# Side-chain replacements in a minibinder against a TCA17-like protein

An aspartate flanked by hydrophobic side chains marked the binding site on the target, a TCA17-like protein from Saccharomycetaceae.

Target sequence: MSLVPCFVSLIDELDKPILIYVPNETENELNDVLKYNVLSNISLDYFESPLITWTSLDTKPLLKSIFQLEGVSVFGMLIKQTGLKIVIGFAQNTLNGGDDELKEIDQIFESVRKIYVRVKCNPLIANGDEISTVESLERKFDELFTSTEVEL

Starting 72-residue binder: SRRERYLAAYGGLTMSRRARRLLEALIEFQDGEISAKELLRVLQRYGLTIPQFQAVKVRIEAEEEARAARNN

Modelled complex:
């Protein structure tokens, strides 16, 4: 996997942010982290728009390009069954427009969704324990996005 | 015209009051009209989780302390 997002945002069915994950956050400029938080929050309008179709006829979640702003291309996916919203941003200079780009982005969304489900279904995390949920998500996202075995 | 570019990039949707205020705050922050602390305060008003805000707040306070030390 060669494409790395600049942020991953998970938002619950009540439009409350669960987590905004920034790969290598300590190495990122504070200005960029704040920008990613704004981009994630303004994307919520898209999930409530009647003009956007978020599921296919067979109820499969659809990957949507939402907007491009401040050098970031933002994509979204709505899991209608649970109301989970996934928002992922990519620096525009990392997107090459190749034929496999959307496939790579879709695979990243699927990996993020699977991680979320594993954490939510973990019996060692108490229901409603937001701190433990966030810590587990961050750890698993670190494993996904910052442990690149191919580049070793 | 920066505001107009942001509204055009927003994709033609009716912008909620929340989104408009966040985008305006981001513009002001990037123009240097408000501080990172002020932008964080706007973000806290509209929905970041407390654990995430604590990490960002610590970074902002550390940068402000370091800047003040250099100016003394």
């Amino acid at each position: 996997m060669s494409l790395v997002p600049c942020f991953v945002s998970l938002i619950d069915e009540l439009d409350k942010p669960i987590l905004i994950y920034v790969p290598n956050e300590t190495e990122n400029e504070l200005n960029d982290v704040l920008k990613y938080n704004v981009l994630s929050n303004i994307s919520l309008d898209y999930f409530e728009s009647p003009l956007i179709t978020w599921t296919s006829l067979d109820t499969k979640p659809l990957l949507k390009s939402i907007f491009q702003l401040e050098g970031v291309s933002v994509f979204g996916m709505l899991i209608k069954q649970t109301g989970l919203k996934i928002v992922i941003g990519f620096a525009q200079n990392t997107l090459n427009g190749g034929d496999d780009e959307l496939k790579e982005i879709d695979q990243i969304f699927e990996s993020v969704r699977k991680i979320y489900v594993r954490v939510k279904c973990n019996p060692l995390i108490a229901n409603g324990d937001e701190i433990s949920t966030v810590e587990s998500l961050e750890r698993k996202f670190d494993e996904l996005f910052t442990s690149t075995e191919v580049e070793l | 015209s920066r505001r107009e570019r942001y509204l055009a990039a927003y994709g033609g949707l009716t912008m909620s009051r929340r989104a408009r205020r966040l985008l305006e705050a981001l513009i002001e922050f990037q123009d240097g009209e408000i501080s990172a602390k002020e932008l964080l305060r706007v973000l806290q008003r509209y929905g970041l989780t407390i654990p995430q805000f604590q990490a960002v707040k610590v970074r902002i306070e550390a940068e402000e302390e370091a800047r003040a030390a250099r100016n003394n």

All structures were computed, and changes in binding reflect a model's assessment of each interface rather than measurements. Each candidate was made from the running best, and its replacements were carried forward only where stated. Replaced residues are the binder's, and their contact partners are the target's.

## Candidate 1

Arg18Tyr, Ala19Thr and Gln30Arg altered helix 2, where Arg18 had formed a salt bridge with target Asp45, Ala19 had touched Ile42, and Gln30 had hydrogen-bonded to Glu70. Predicted binding went down sharply. No reliable pose emerged, leaving the cause unresolved.

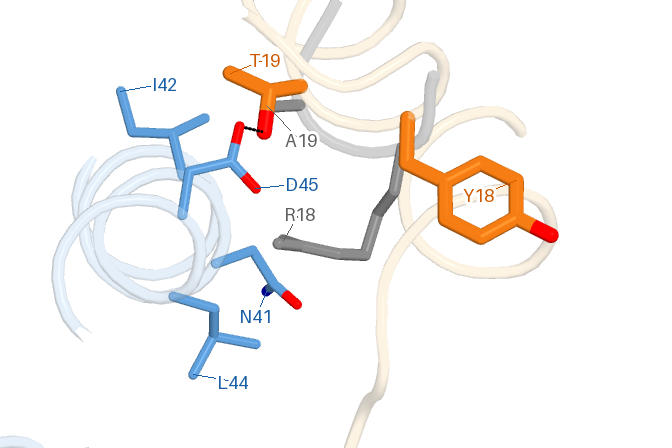
Ala19Thr and Arg18Tyr (old side chains gray, new orange) beside target Ile42 and Asp45 (blue). In every panel, a dashed line is a polar contact in that particular model; the text follows the consensus of the predictions, so the two can differ.

## Candidate 2

Tyr10Arg and Ala36Gly replaced a loop tyrosine lying against target Ile42, Asp45 and Tyr46, and a peripheral alanine. Modelled affinity slipped. Neither new residue held a contact, and losing the tyrosine's packing and hydrogen bonds probably mattered most.

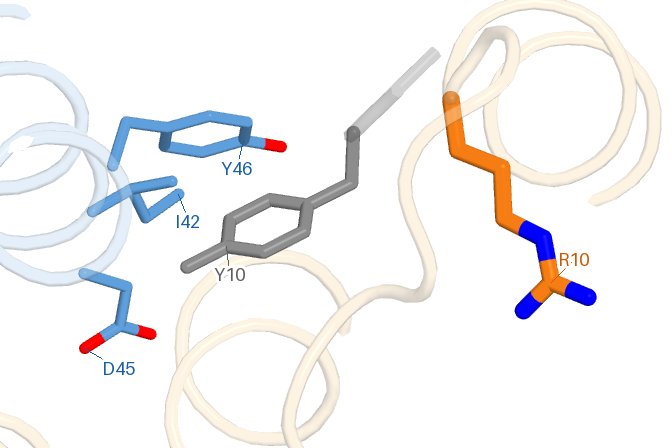
Tyr10Arg beside target Ile42, Asp45 and Tyr46.

## Candidate 3

Leu13Val and Ala19Ser changed a loop residue touching target Tyr46 and Ser49, and a helix 2 residue touching Ile42. The predicted effect was favorable, and both were carried forward. The contacts persisted, while Ser19 added a hydrogen bond to Asp45, the likely source of the gain.

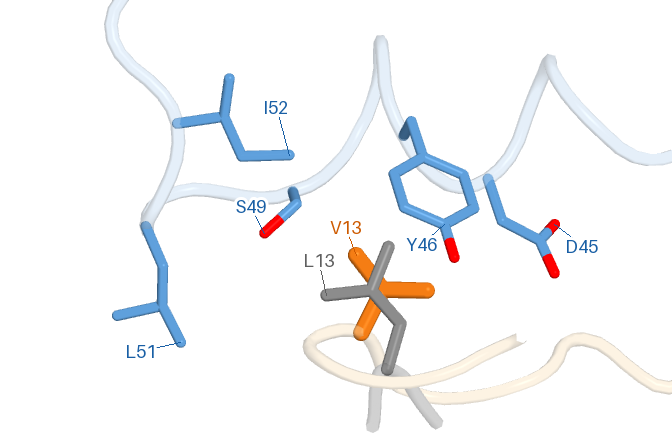
Leu13Val beside target Tyr46 and Ser49.

## Candidate 4

Tyr6Phe, Val13Thr and Phe29Met changed residues contacting target Leu69 and Glu70, Tyr46 and Ser49, and Asn31 and Leu34, respectively. The modelled target was engaged about as well as by the running best. Phe6 lacked the hydrogen bond to Glu70 but reached Ile42, perhaps compensating. Thr13 retained Tyr46, and Met29 kept its partners.

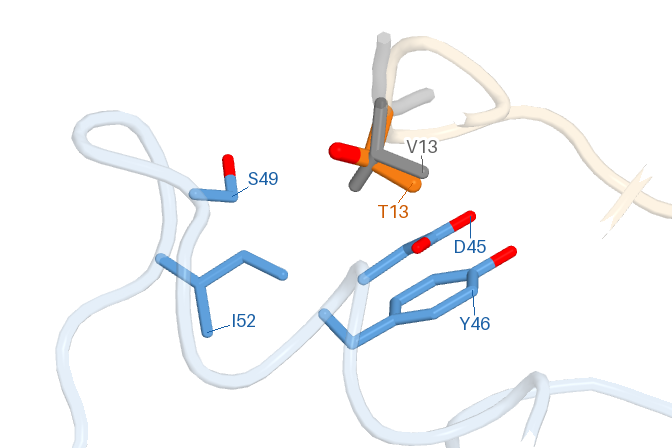
Val13Thr beside target Tyr46 and Ser49.

## Candidate 5

Ser19Tyr and Leu39Ile replaced the serine bonded to target Asp45 and a helix 3 leucine resting on Leu34. The model suggested that recognition was severely hindered. It found no dependable pose, possibly because tyrosine was too bulky for the serine's place.

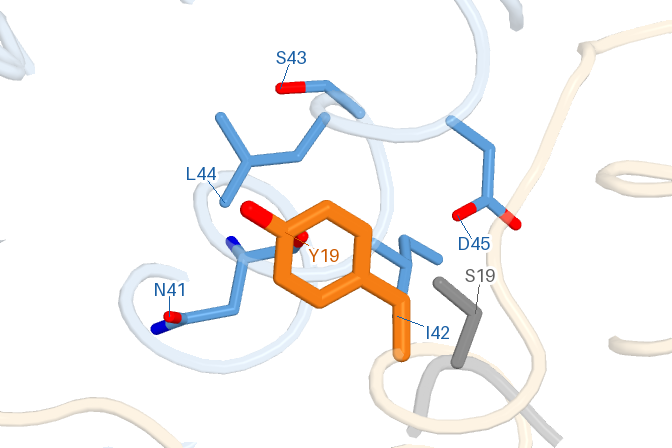
Ser19Tyr, laid onto the earlier design's pose, beside target Ile42 and Asp45.

## Candidate 6

Leu22Glu changed a helix 2 residue lying against target Asn41 and Ile42, and Ile50Leu one without a stable partner. Binding was expected to be weaker than the running best's. Glu22 hydrogen-bonded to Asn41 but left Ile42, suggesting that a carboxylate suited this hydrophobic spot poorly.

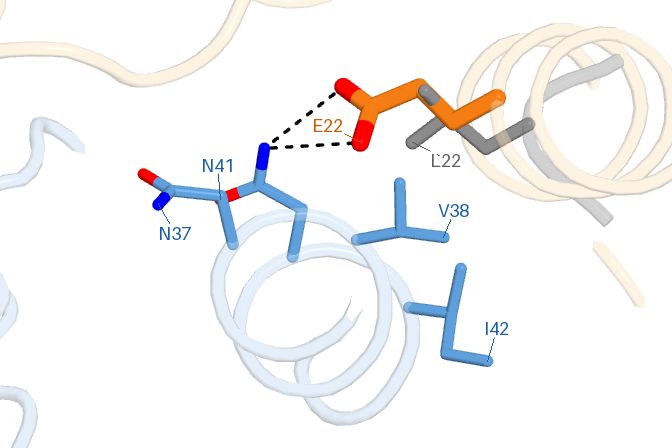
Leu22Glu beside target Asn41 and Ile42.

## Candidate 7

Thr49Pro, Ala55Arg and Glu63Ala altered residues in or just before helix 4, none in consistent contact with the target. Predicted binding went up, and all three were kept. Arg55 formed salt bridges with target Glu25 and Glu138, Pro49 grazed Pro17, and Ala63 remained free. Charge pairing was the likeliest contributor, although it was not isolated.

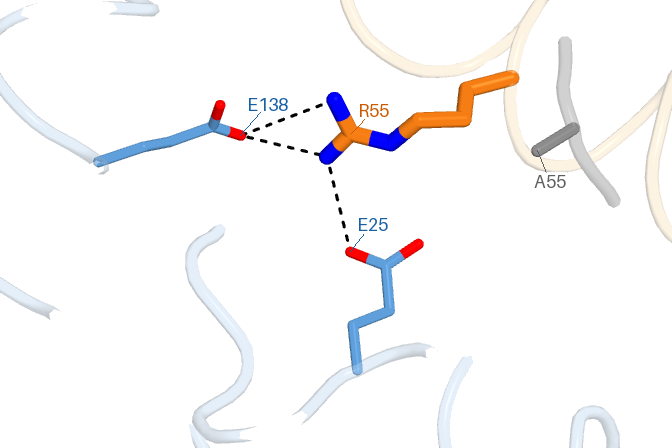
Ala55Arg beside target Glu25 and Glu138.

## Candidate 8

Met15Lys, Gly47Asn and Ile60Met replaced loop residues brushing target Asp45 and Asn41, and a helix 4 residue on Leu30. Computed affinity fell. Asn47 hydrogen-bonded to Asn41 and the other two kept their contacts, but binder Tyr10 lost its bonds to Ile42 and Asp45. The local contacts did not explain that loss.

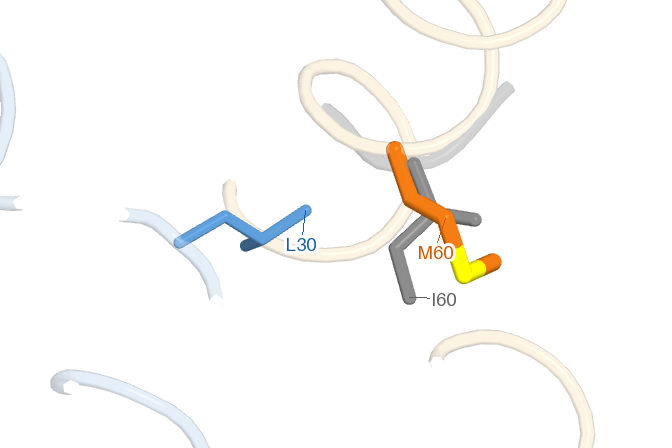
Ile60Met beside target Leu30.

## Candidate 9

Arg59Thr and Ile60Glu changed helix 4 residues covering target Leu30, the arginine also bonding to Glu25 and Asn28. The predicted effect was detrimental. Neither new residue held the target, plausibly because threonine lacked reach and glutamate matched a leucine surface poorly.

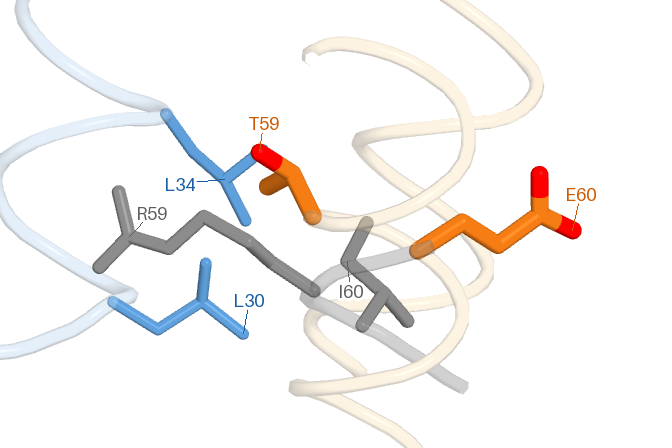
Arg59Thr and Ile60Glu near target Leu30 and Leu34, with the old binder laid onto the new pose.

## Candidate 10

Leu48Ile changed a loop residue contacting target Pro17, Asn41 and Leu44, and Pro51Arg a helix 4 residue against Ile18, Glu130 and Val134. The modelled target was engaged better than by the running best, and both were retained. Ile48 lay against Asn37, while Arg51 kept Val134 and formed salt bridges with Glu135 and Glu138. The added positive charge probably suited this acidic patch.

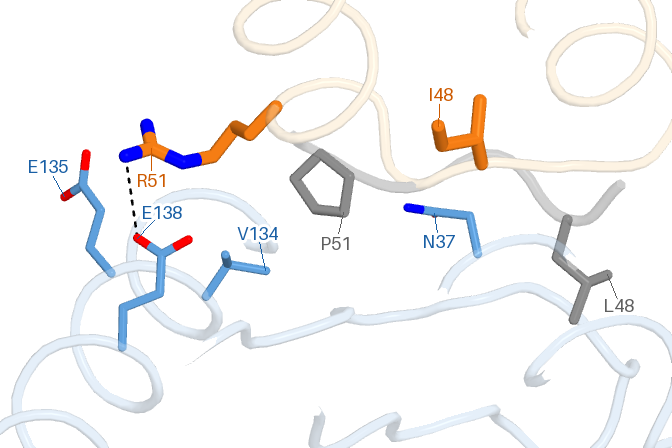
Pro51Arg and Leu48Ile near target Asn37, Glu135 and Glu138, with the old binder laid onto the new pose.

## Candidate 11

Val13Ala and Ala36Pro replaced residues touching target Tyr46 and, faintly, Leu34. The model suggested that recognition was essentially unaffected. Ala13 met Asp45 and Tyr46 while Pro36 stayed marginal, so both positions appeared tolerant.

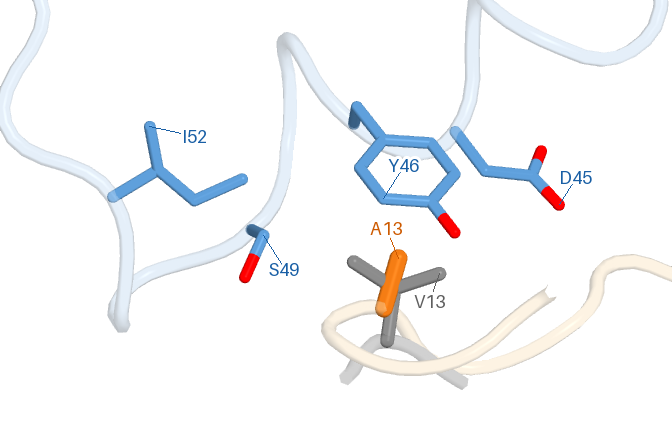
Val13Ala beside target Asp45 and Tyr46.

## Candidate 12

Leu40His and Arg55Ala replaced a helix 3 leucine skimming target Leu34 and the arginine paired with Glu25 and Glu138. Expected binding was weaker than the running best's. His40 settled against Leu34, but Ala55 had no partner, pointing to the lost salt bridges as the probable cause.

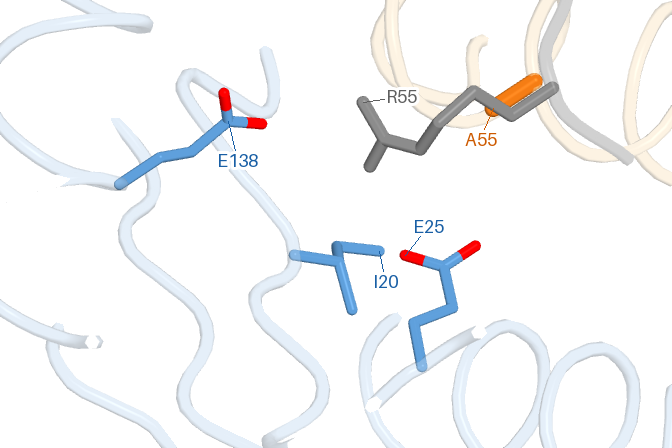
Arg55Ala beside target Glu25 and Glu138.

## Candidate 13

Val13Ala, Leu43Met and Arg51Gly changed residues contacting target Tyr46, Asn37 and Val38, and the acidic patch, respectively. Predicted binding dropped steeply. Ala13 and Met43 kept their partners, whereas Gly51 had none. Since Val13Ala had been tolerated, suspicion fell mainly on glycine, which removed salt bridges and may have loosened helix 4.

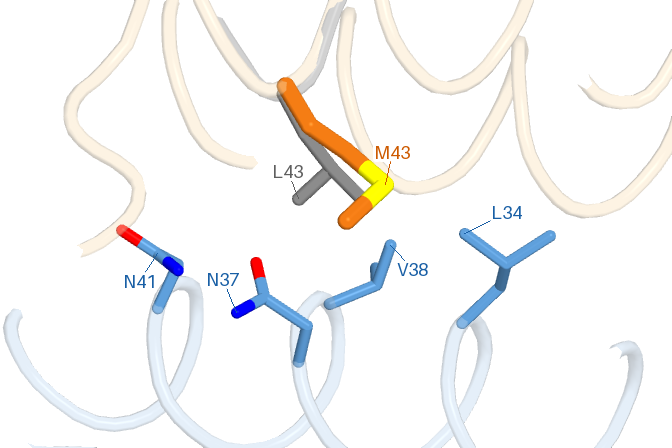
Leu43Met beside target Leu34, Asn37 and Val38.

## Candidate 14

Val13Leu and Val56Thr replaced the loop valine on target Tyr46 and a helix 4 valine on Leu30 and Leu34. Modelled affinity was roughly preserved. Leu13 regained Ser49, and Thr56 kept only Leu34. Both changes were modest in shape, which may explain the tolerance.

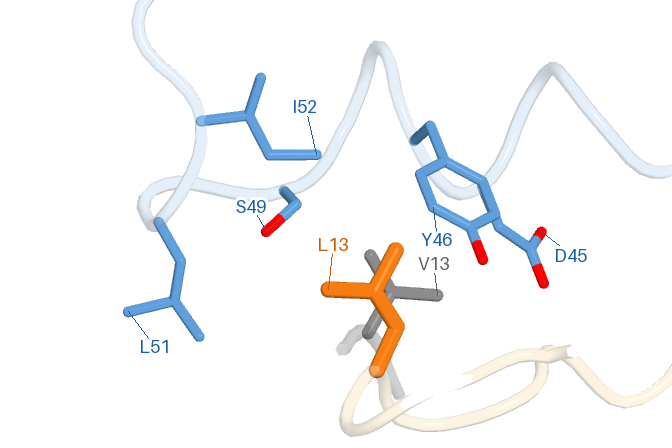
Val13Leu beside target Tyr46 and Ser49.

## Candidate 15

Ser19Ala and Leu26Pro altered helix 2, where the serine had bonded to target Asp45 and the leucine had covered Lys35 and Val38. The computed effect was strongly detrimental. Ala19 lost the hydrogen bond, and Pro26 only grazed Leu34 and Val38. Proline probably distorted the helix, although the two effects were not separated.

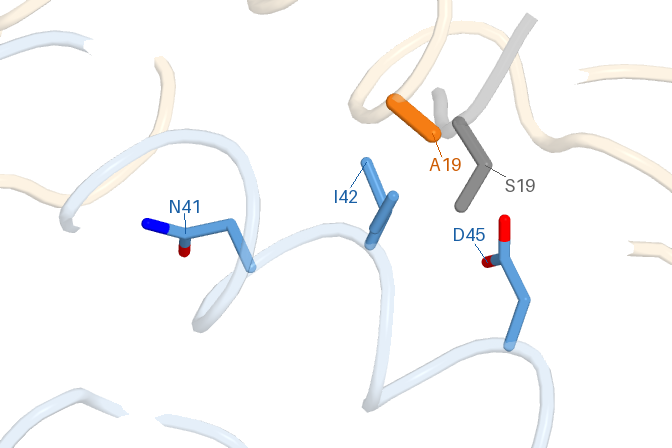
Ser19Ala beside target Ile42 and Asp45.

## Candidate 16

Leu40Ala and Arg51His replaced a leucine brushing target Leu34 and the arginine paired with Glu135 and Glu138. The modelled target was engaged less well than by the running best. Ala40 stayed marginal, and His51 kept Val134 without the salt bridges, presumably being too short and mostly uncharged.

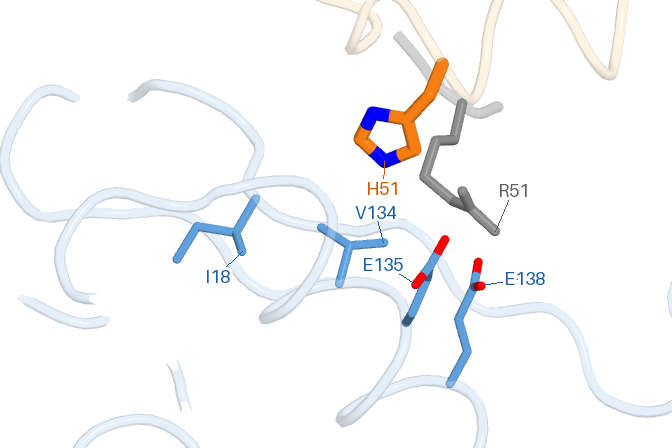
Arg51His beside target Val134, Glu135 and Glu138.

## Candidate 17

Ser16Tyr and Leu43Asn changed a loop serine hydrogen-bonded to target Asp45 and a helix 3 leucine against Asn37 and Val38. The model suggested greatly impaired recognition. Tyr16 touched Asp45 but bonded to Glu48 instead, and Asn43 scarcely reached Val38. Either the lost hydrogen bonds or the lost hydrophobic packing could have been responsible.

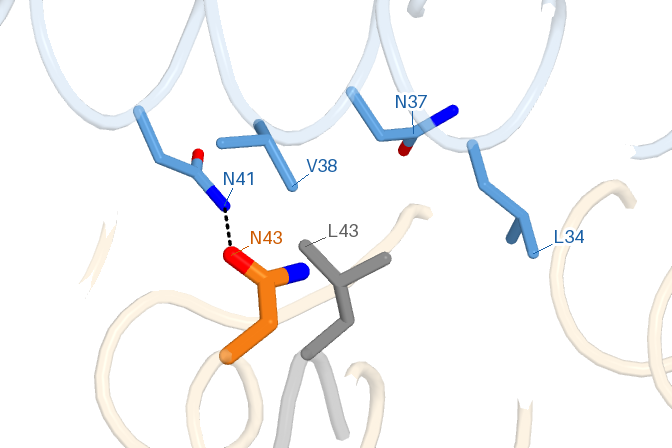
Leu43Asn beside target Asn37 and Val38.

## Candidate 18

Ser19Tyr, Phe29Ile and Pro49Tyr replaced residues contacting target Ile42 and Asp45, Asn31 and Leu34, and the stretch from Pro17 to Ile20, respectively. Binding was expected to be far weaker than the running best's. Tyr19 bonded to Tyr46 rather than Asp45, Ile29 lost Leu34, and Tyr49 merely brushed Pro17. The large rings probably fitted poorly where compact residues had sat.

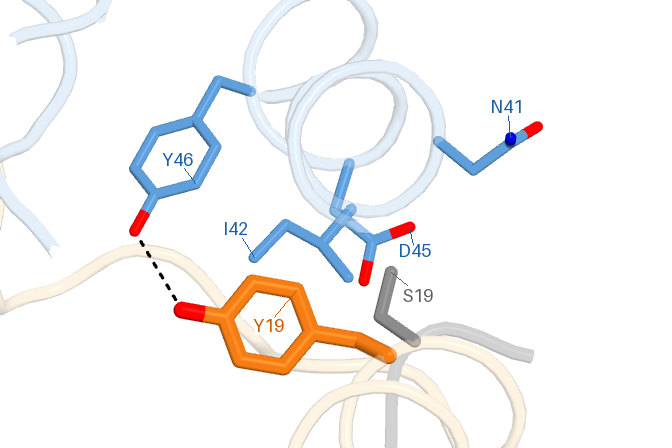
Ser19Tyr beside target Ile42, Asp45 and Tyr46.

## Candidate 19

Gly11Ile, Pro49His and Arg51Ala replaced a loop glycine whose backbone bonded to target Tyr46, the proline lying along Pro17 to Ile20, and the arginine paired with Glu135 and Glu138. Predicted binding went down markedly. Ile11 and Ala51 held no contacts and His49 made only glancing ones, so several losses likely combined.

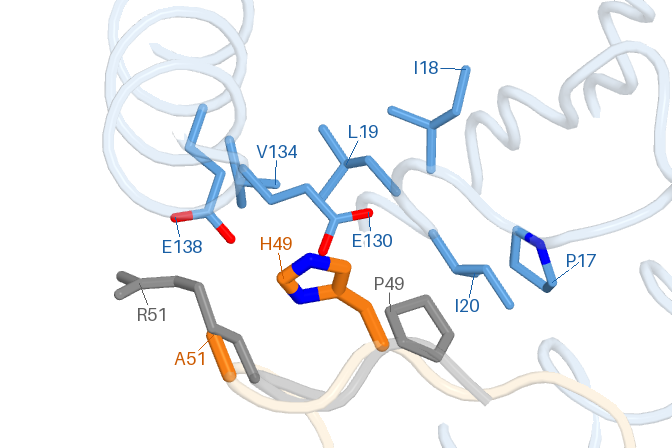
Pro49His and Arg51Ala near target Pro17, Ile18, Val134 and Glu138.

## The best design

Candidate 10 was the overall best, with a confidently modelled interface and predicted binding far better than the starting design's. It carried Leu13Val, Ala19Ser, Leu48Ile, Thr49Pro, Pro51Arg, Ala55Arg and Glu63Ala.

Final sequence: SRRERYLAAYGGVTMSRRSRRLLEALIEFQDGEISAKELLRVLQRYGIPIRQFQRVKVRIEAAEEARAARNN

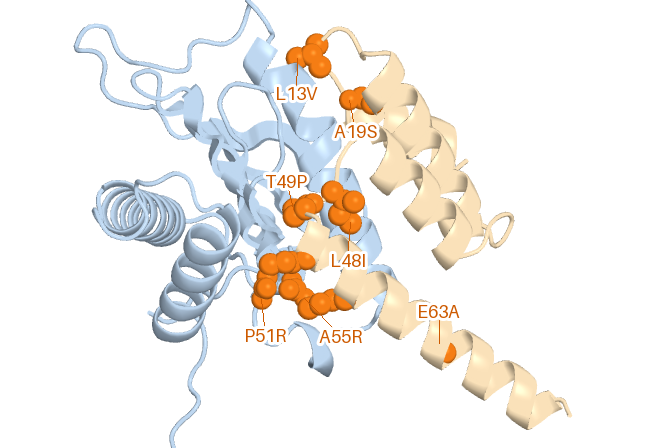
The final complex, with the target pale blue, the binder pale orange and side chains differing from the start as orange spheres.

## What the target wants from a binder

Because replacements came in groups, the preferences at single positions are inferences. Around target Asp45 and Tyr46, the predictions favored binder Tyr10 for packing and hydrogen bonding, Gly11 for its backbone contact, and small hydroxyl side chains at positions 16 and 19. Along the target surface from Leu30 to Ile42, they favored hydrophobic binder residues at 22, 26, 43 and 60, with Arg59 reaching the target backbone. They also favored a compact Pro49 against target Pro17 to Ile20, and arginines at 51 and 55 facing target Glu25, Glu135 and Glu138.

Binder position 13 accepted leucine, valine, threonine or alanine. The predictions disfavored designs with bulky rings at 16, 19 or 49, proline within helix 2, polar or acidic residues at 22, 43 or 60, or shorter, uncharged side chains in place of the arginines at 51, 55 and 59.